# Reshaping a nanobody against a BrnT family toxin

The surface this nanobody covers on its target, a BrnT family toxin from Alphaproteobacteria, centers on a short helical stretch that mixes hydrophobic and charged side chains. Beside it lie a strand region and loops bearing acidic residues.

Target sequence: MGETDDFEWDDDKDAANRAKHGLPLRLGEFIFDGRLRLEPSFPRMVSGEPRYVAMADLAGRVILCVYVWRGRRGRLISVRRAHRSERRVFAQAIEGS

Starting nanobody: QVQLVESGGGLVQAGGSLRLSCAASGSVSSIRSMGWYRQAPGKQRELVAVIFGNTIEIYADSVEGRSTISSDNAKNTVYLQLSSLKPEDTAVYYCNARLKTSGRLGDFEDYWGQGTQVTVSS

This is the structural model for those sequences.
């Protein structure tokens, strides 16, 4: 179990995320330091638990994070680069703000 | 607030290497990431490399495989090692630090150094 003040993650899921997406789950902590776009079709219930999706620009990369709440901490489930269609939607949302 | 001082720029031949340094002072405990951006004449400032939490490195595609960002936490300093330099790497290189300014998510401040010139001759 990895954790920081505001976030936590499962070590096995972190290893899987690194293998699949080339990114550590902890990177998701840093998307919350910037301008976020919460996906409007979320939260969705998964195994009785609402899952959230957010995107932000991290150093010129749009990063997408899937997370849930565990009390005050966000539990990071998945972190990846946004796909082209997601980047387009993100850019439109940020311009409208 | 932080102050950022870049060093290590200069003139280098194509194929050569440089190591840039950026020392941070002030409210350094609030720093969430540090990185390097560059701007060539007539172009927009672009990412070179960034390190989050002193461990997670992200590189621009244009320098991946020939650059390394690293940090020395005891000195609050980040380094950018550039190798196999090309004339198109000629630019002013700027250090950036992003600080979290409150406990609220999404609250941050960016700080920039004054820049250091890198010139790659053919």
């Amino acid at each position: 179990m990895g954790e920081t003040d505001d976030f936590e993650w499962d070590d096995d899921k972190d290893a899987a995320n690194r293998a699949k997406h080339g990114l550590p789950l902890r990177l998701g902590e840093f998307i919350f330091d910037g301008r976020l776009r919460l996906e409007p079709s979320f939260p969705r219930m998964v195994s009785g638990e609402p899952r959230y999706v957010a995107m932000a620009d991290l150093a010129g990369r749009v990063i997408l994070c899937v997370y849930v709440w565990r009390g005050r901490r966000g539990r990071l489930i998945s972190v990846r680069r946004a796909h082209r269609s997601e980047r387009r939607v993100f850019a439109q949302a940020i311009e409208g703000s | 607030q932080v102050q950022l001082v870049e060093s290590g720029g200069g003139l280098v031949q194509a194929g050569g290497s440089l190591r840039l340094s950026c020392a941070a002072s002030g409210s350094v405990s609030s720093i969430r990431s540090m990185g390097w951006y560059r701007q060539a004449p007539g172009k927009q400032r672009e990412l070179v490399a960034v390190i989050f939490g002193n461990t997670i490195e992200i590189y621009a595609d244009s320098v991946e495989g020939r650059s390394t960002i690293s940090s020395d936490n005891a000195k609050n300093t980040v380094y950018l090692q550039l190798s196999s330099l090309k004339p198109e790497d000629t630019a002013v290189y700027y250090c950036n630090a992003r600080l979290k300014t409150s406990g609220r998510l999404g609250d941050f401040e960016d700080y920039w150094g004054q820049g250091t010139q890198v010139t790659v001759s053919s």

Numbering runs sequentially along each chain, without an antibody scheme, and residues belong to the binder unless marked as the target's. All structures and binding changes here are computational predictions, not measurements.

At the outset, CDR2 lies against target Leu27, Phe30 and Leu58, CDR1 pairs with target Glu29 and Asp33, and CDR3 runs along target residues 32 to 34. Each step applies replacements to the current lead, the best design so far.

## Step 1

We first model Ile58Met + Gly103Ser, which appears to enhance binding. In CDR2, Ile58 packs against target Leu27 and Arg61, while the more flexible Met58 keeps only Arg61. Position 103 in CDR3 has no steady contact either way. The contacts do not explain the gain, but the pair becomes the current lead.

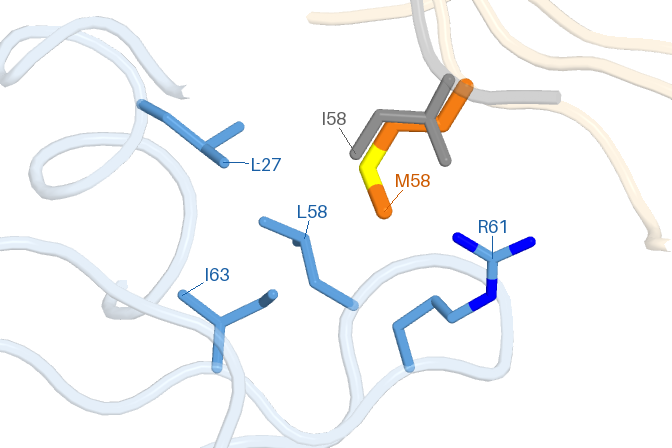
Ile58Met near target Leu27, Leu58, Arg61 and Ile63, with the old side chain gray, the new one orange and target residues blue. Only one of the repeated predictions is pictured each time, with dashes for its possible hydrogen bonds; the discussion ignores those that don't recur across predictions.

## Step 2

For Gly53Ala + Phe108Tyr, we'd expect binding on par with the current lead's. The added methyl at CDR2 position 53 turns a glancing contact into packing against target Phe30. In CDR3, Tyr108 keeps target Gly34 but loses Asp33. A small gain and a small loss may cancel, and the lead stays.

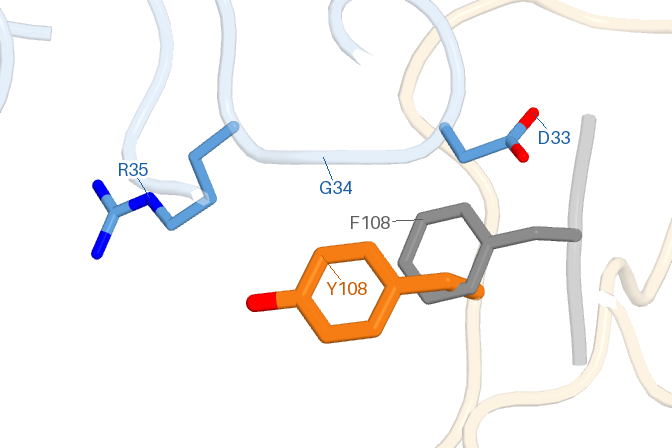
Phe108Tyr beside target Asp33, Gly34 and Arg35.

## Step 3

The interface after Phe52Met + Lys100Phe is plausibly far less stable, and no reliable pose emerges. In the lead, the CDR2 ring of Phe52 lies against target Leu27, Phe30 and Leu58, whereas CDR3 Lys100 only grazes target Asp33. Losing a broad, flat ring from that hydrophobic patch is the likelier cause, though the pair cannot be separated.

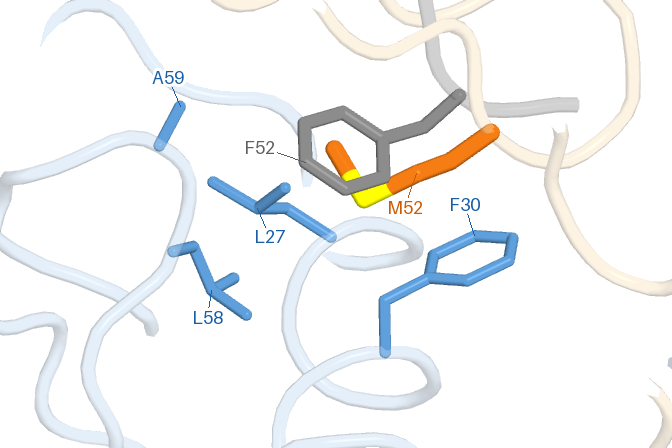
Phe52Met with target Leu27, Phe30, Leu58 and Ala59.

## Step 4

Modeled next is Ile56Leu + Leu105Thr, which appears to impair binding severely, leaving the placement uncertain. CDR2 Ile56 normally packs against target Pro24, Arg26 and Leu27, and CDR3 Leu105 against target Phe32. Leucine moves the branch point, while threonine is shorter and more polar, so either could loosen a hydrophobic contact.

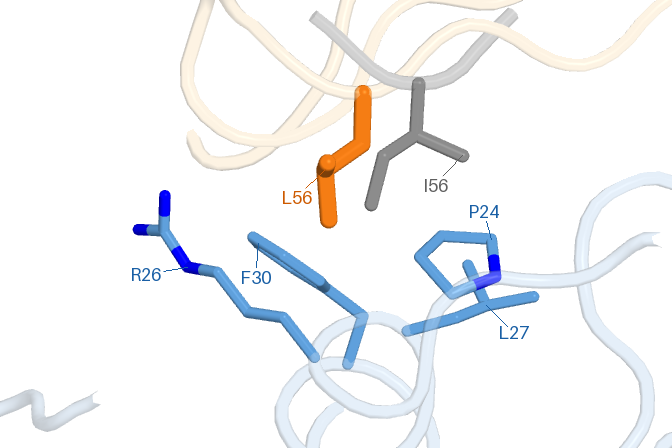
Ile56Leu beside target Pro24, Arg26, Leu27 and Phe30.

## Step 5

For Arg32Lys + Leu105Trp + Gly106Arg, we'd expect much weaker binding than the current lead's, and the model finds no convincing pose. CDR1 Arg32 had formed salt bridges with target Glu29 and Asp33, and lysine retains the charge. The larger disturbance is probably in CDR3, where Leu105 packs against target Phe32 and Gly106 makes a backbone-to-backbone hydrogen bond with it. Two bulky replacements could crowd that close approach.

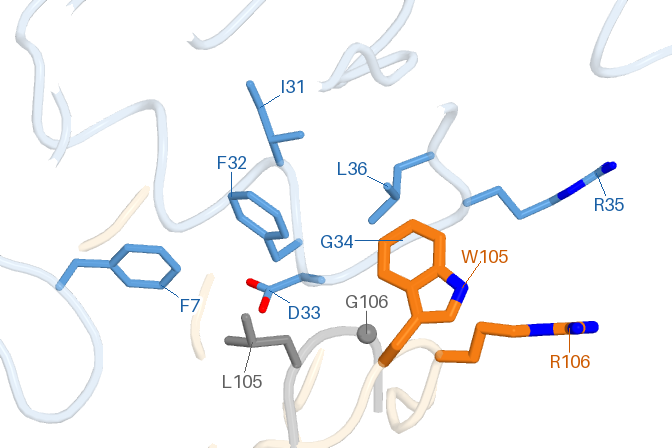
Leu105Trp + Gly106Arg laid onto the earlier design's pose, near target Phe7 and residues 31 to 36.

## Step 6

After Arg32Phe + Tyr59Gly + Ser103Ile + Phe108Arg, the interface is plausibly much less stable, with no dependable pose. Phenylalanine cannot form the salt bridges of Arg32, and arginine replaces the ring resting on target Asp33 and Gly34. Glycine may loosen CDR2 where Tyr59 hydrogen-bonds to target Arg61 through backbone. Ser103 had no steady partner, and no single culprit can be named.

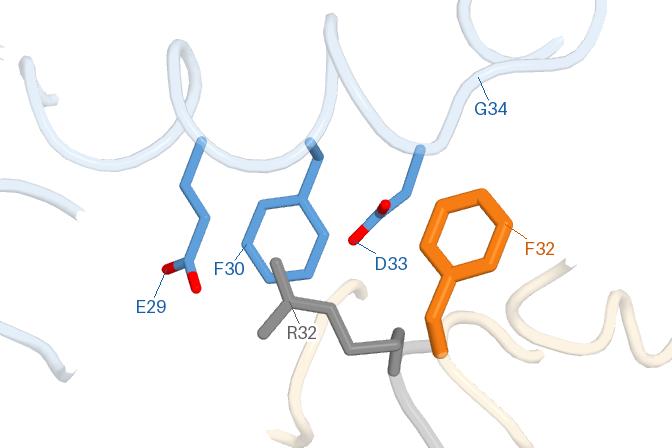
Arg32Phe near target Glu29, Phe30, Asp33 and Gly34.

## Step 7

Here the model takes Phe52Leu + Leu105Ile + Phe108Tyr, and binding appears to weaken. Leu52 keeps target Phe30 but loses Leu27 and Leu58.

Other contacts grow. Ile105 adds target Asp6, Tyr108 hydrogen-bonds to the backbone of target Arg35, Met58 reaches target Leu58 and Ala59, and framework Glu64 pairs with target Arg61. We infer that these do not make up for the missing ring at 52, and the lead is unchanged.

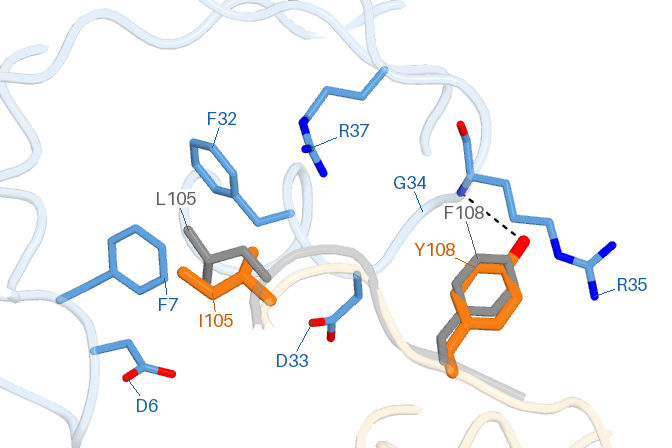
Phe108Tyr + Leu105Ile with target Asp6, Phe7, Phe32, Asp33, Gly34 and Arg35.

## Step 8

For Ser33Ile + Gly53Ala + Leu105Ile + Phe108Tyr, we'd expect stronger binding than the current lead's. In CDR1, Ser33 had no steady partner, but Ile33 packs against target Phe30 and Asp33. Ala53 meets target Arg26 and Phe30, Ile105 spans target Asp6, Phe32 and Trp69, and Tyr108 rests on target Asp33. The extra Met58 and Glu64 contacts of step 7 return, while Arg32 loses its packing and its bridge to target Glu29.

Since the replacements at 53 and 108 made no net difference in step 2, the two isoleucines are attractive explanations, though neither is isolated. All four enter the lead.

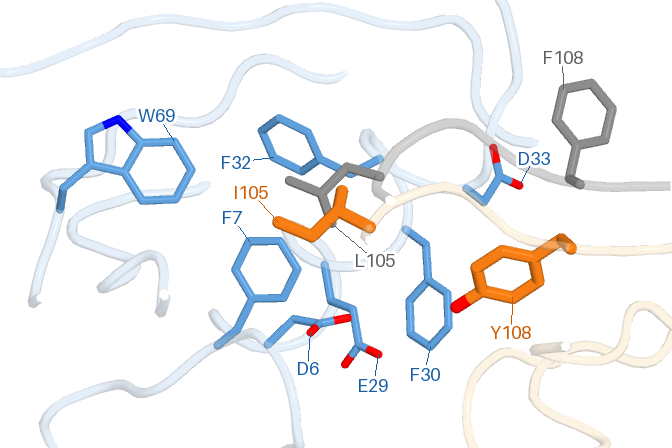
Leu105Ile + Phe108Tyr among target Asp6, Phe7, Phe30, Phe32, Asp33 and Trp69.

## Step 9

The interface after Arg32Asn + Ser103Ala + Gly106Ile is plausibly far less stable, and the binder cannot be placed with confidence. Arg32 now only brushes target Phe30, and Ser103 only brushes target Asp6. Suspicion therefore falls on position 106, where a branched side chain could obstruct the backbone bond to target Phe32.

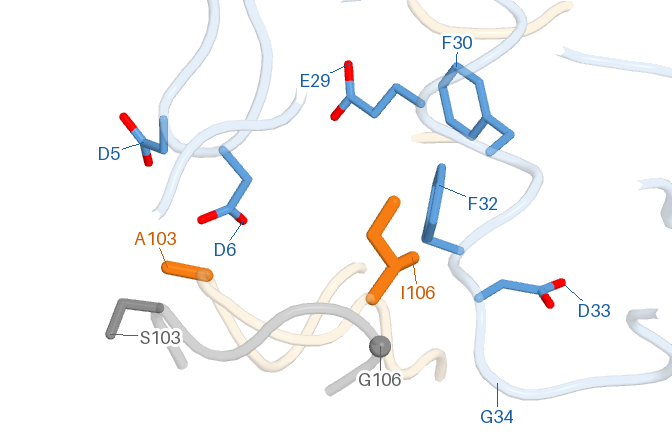
Gly106Ile + Ser103Ala near target Asp5, Asp6, Phe30, Phe32 and Asp33.

## Step 10

This model carries Arg32Lys + Met34Val + Glu57Pro, and binding appears to improve. Lys32 grazes target Phe30 just as arginine did. Positions 34 in CDR1 and 57 in CDR2 have no steady target contact before or after. Valine and proline restrict backbone motion and might steady their loops, but the contacts offer no explanation. All three are carried forward.

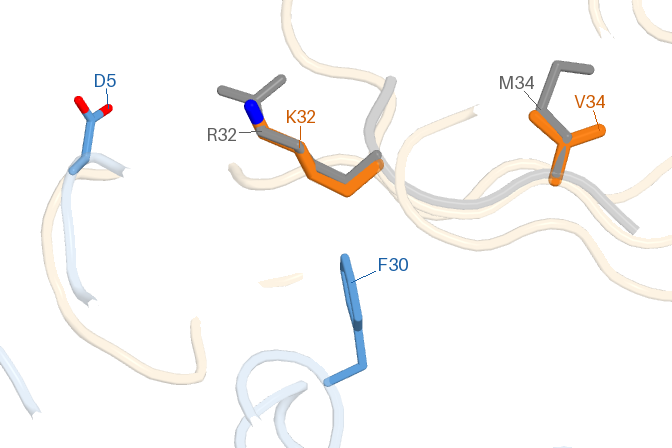
Arg32Lys + Met34Val with target Asp5 and Phe30.

## Step 11

For Phe52Gln + Asp110Trp, we'd expect far weaker binding than the current lead's, with no trustworthy pose. Glutamine offers a polar amide to the hydrophobic patch that Phe52 covers. Tryptophan removes the charge with which CDR3 Asp110 pairs with target Arg35. Either loss could account for the result.

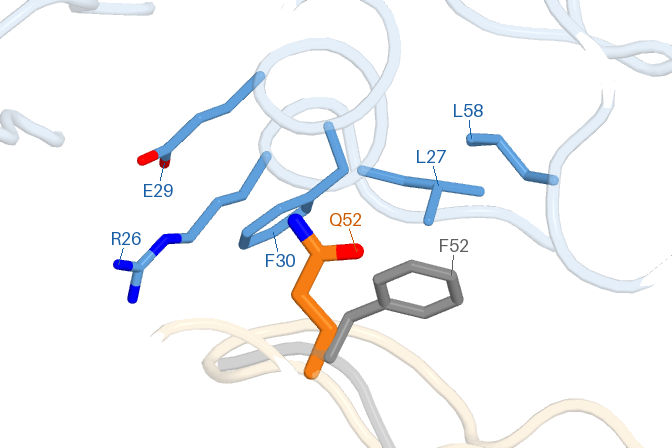
Phe52Gln laid onto the earlier design's pose, beside target Arg26, Leu27, Glu29, Phe30 and Leu58.

## Step 12

With Leu99Ala + Ser102Gly, the interface is plausibly more stable. Neither CDR3 position holds a steady target contact in either form, yet Ile105 now also reaches target Phe7. Smaller residues may let the loop settle more closely against the aromatic patch. This variant becomes the current lead.

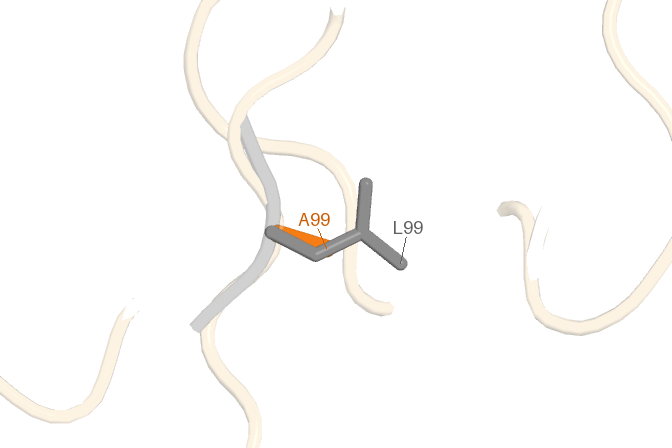
Leu99Ala, with no target residue close enough to be drawn.

## Step 13

The modeled change is Arg98Glu + Tyr108Phe, and it appears to impair binding greatly. CDR3 Arg98 grips target Asp33 through a salt bridge and a hydrogen bond to its backbone, despite lying against the like-charged target Arg35. Glu98 pairs with that arginine but gives up the aspartate. Contacts from Ile33, Ala53 and Met58 also slip.

Phe108 packs against target Asp33 and Gly34, as it did in earlier leads, so the charge reversal is the stronger suspect. Relieving one repulsion can cost a more valuable attraction.

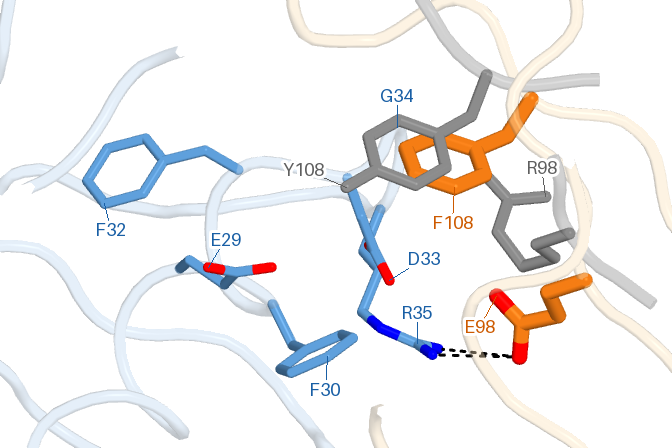
Tyr108Phe + Arg98Glu near target Phe32, Asp33, Gly34 and Arg35.

## Step 14

For Ala53Gln + Lys100His + Ser103Gln + Gly106His, we'd expect binding well below the current lead's, and no clear pose survives. Larger side chains may not fit where Ala53 meets target Arg26 and Phe30, or where Gly106 meets target Phe32. Histidine, mostly uncharged, is also a poor substitute in the salt bridge that Lys100 makes with target Asp6 in this lead. Ser103 had only skimmed that aspartate.

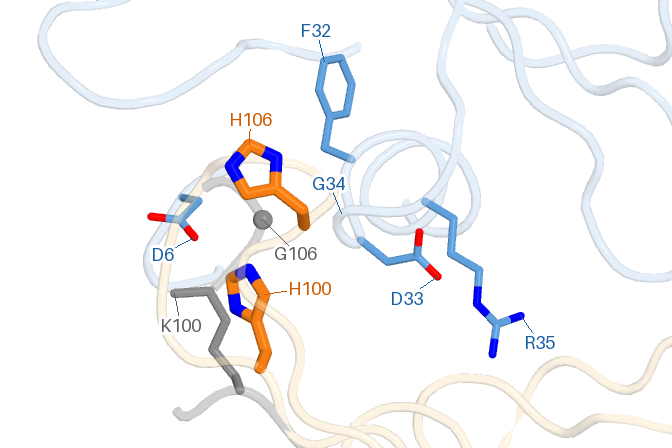
Gly106His + Lys100His laid onto the earlier design's pose, near target Asp6, Phe32, Asp33, Gly34 and Arg35.

## Step 15

The interface after Arg98Lys + Gly106Leu + Tyr108Leu is plausibly much less stable. Lys98 makes no steady contact, suggesting that charge alone cannot replace arginine's reach and hydrogen bonding. Leu106 packs against target Phe32 and Asp33 but forfeits the backbone bond, while Leu108 still touches target Asp33. As in step 13, Ile33, Ala53 and Met58 lose contacts, hinting that CDR3 helps seat the other loops.

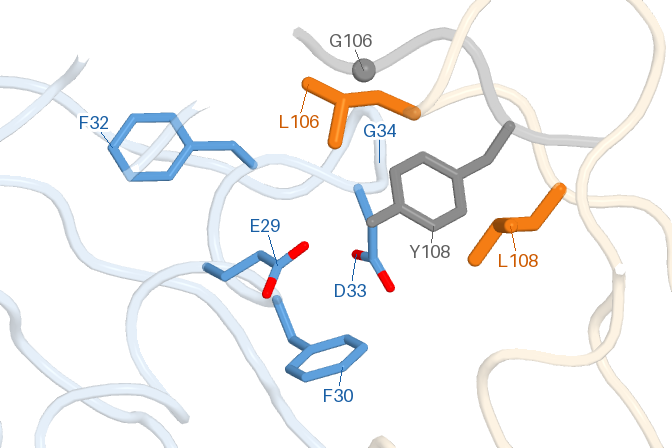
Gly106Leu + Tyr108Leu beside target Glu29, Phe30, Phe32, Asp33 and Gly34.

## Step 16

Modeling Gly106Leu + Tyr108Asn suggests sharply impaired binding, without a credible pose. Arg98 is retained here, so keeping it is evidently not enough. Leucine probably disturbs the backbone bond to target Phe32 again, and asparagine offers little surface to pack against target Asp33.

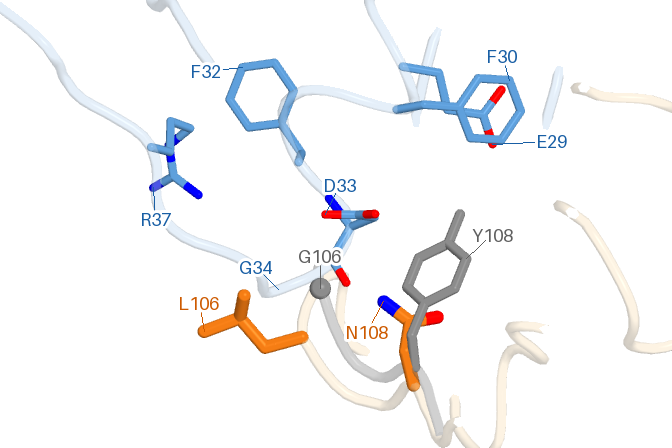
Gly106Leu + Tyr108Asn laid onto the earlier design's pose, near target Phe30, Phe32, Asp33, Gly34 and Arg37.

## Step 17

For Ala53Pro + Tyr108Trp, we'd expect much weaker binding than the current lead's, and the pose is again unresolved. Proline could bend CDR2 away from target Arg26 and Phe30, and tryptophan may be too large for tyrosine's place on target Asp33. The two effects cannot be told apart.

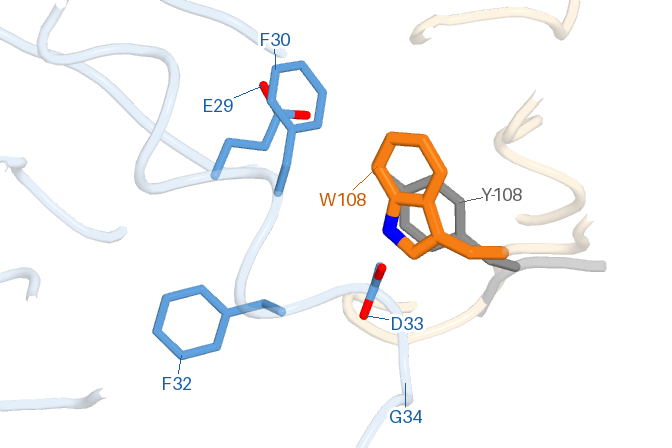
Tyr108Trp with target Glu29, Phe30, Phe32, Asp33 and Gly34.

## Step 18

After Ile56Leu + Tyr108Leu, the interface is plausibly far less stable. Leu56 keeps target Pro24 but trades Leu27 for Arg26, and Leu108 stays on target Asp33. Lys32 gains salt bridges to target Glu29 and Asp33, yet Arg98 loses its own, Gly106 loses its backbone bond and Ala53 leaves target Arg26. The binder seems to shift, so even conservative replacements can disturb distant contacts.

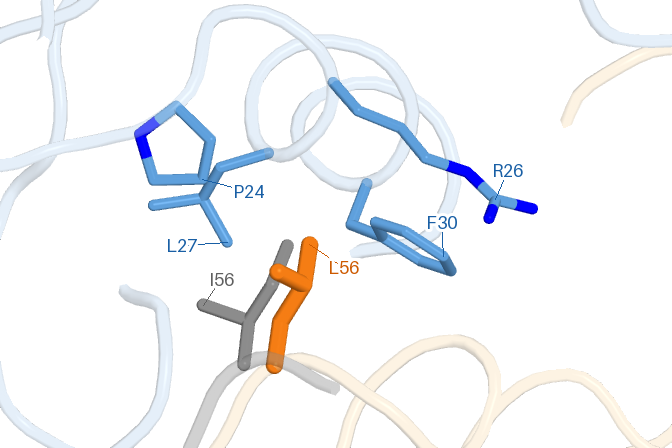
Ile56Leu near target Pro24, Arg26, Leu27 and Phe30.

## Step 19

What is modeled here is Met58Glu + Ile105Tyr + Gly106Asn, and it appears to impair binding heavily. Glu58 finds a salt bridge with target Arg81 but abandons target Leu27, Leu58, Ala59 and Arg61. Tyr105 keeps all of isoleucine's partners, and Arg98 adds packing against target Asp33. Asn106 touches target Phe32 without the backbone bond. The losses at 58 and 106 probably dominate, and the lead stands.

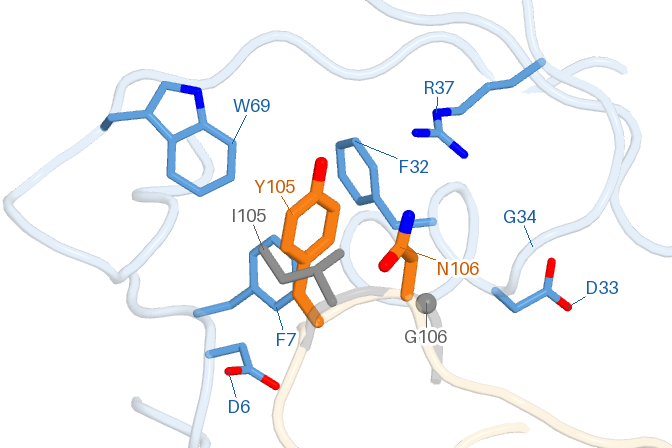
Ile105Tyr + Gly106Asn among target Asp6, Phe7, Phe32, Asp33 and Trp69.

## What this target wants from a binder

The best design is the lead from step 12, combining the replacements of steps 1, 8, 10 and 12. Its interface is modeled with confidence, and its predicted binding is far better than the starting design's.

Final nanobody: QVQLVESGGGLVQAGGSLRLSCAASGSVSSIKIVGWYRQAPGKQRELVAVIFANTIPMYADSVEGRSTISSDNAKNTVYLQLSSLKPEDTAVYYCNARAKTGSRIGDYEDYWGQGTQVTVSS

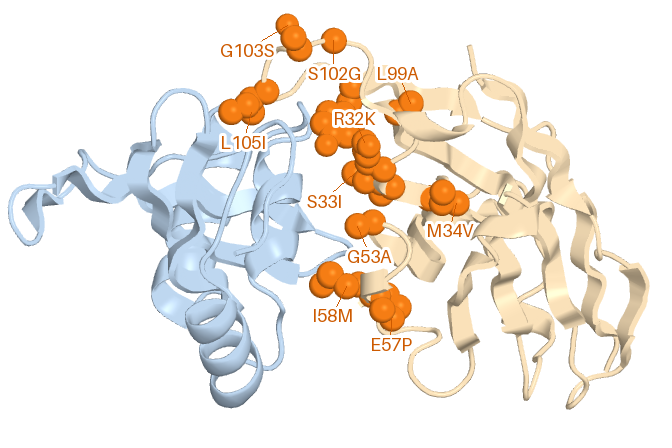
The whole final complex, with the target pale blue, the binder pale orange and side chains that differ from the start as orange spheres.

The predictions favor covering two hydrophobic patches. Around target Leu27, Phe30 and Leu58, they favor an aromatic ring at 52, isoleucine at 33 and 56, a small residue at 53 and methionine at 58. Against target Phe7, Phe32 and Trp69, they favor isoleucine at 105, followed by a glycine whose backbone bonds to target Phe32. Position 108 suits tyrosine or phenylalanine, packed against target Asp33.

Charged partners complete the modeled interface: Arg98 with target Asp33, Lys100 with target Asp6, Asp110 with target Arg35, and framework Asp61 and Glu64 with target Arg61. Framework Leu47 and CDR2 Val50 cover target Ala59.

The predictions argue against adding a side chain at 106, removing the ring at 52, replacing Arg98, moving to leucine at 56 or enlarging Ala53. New salt bridges do not rescue variants that lose established packing or the backbone bond. Because every replacement here comes with others, these preferences remain inferences, firmest where they recur, as at 52 and 106.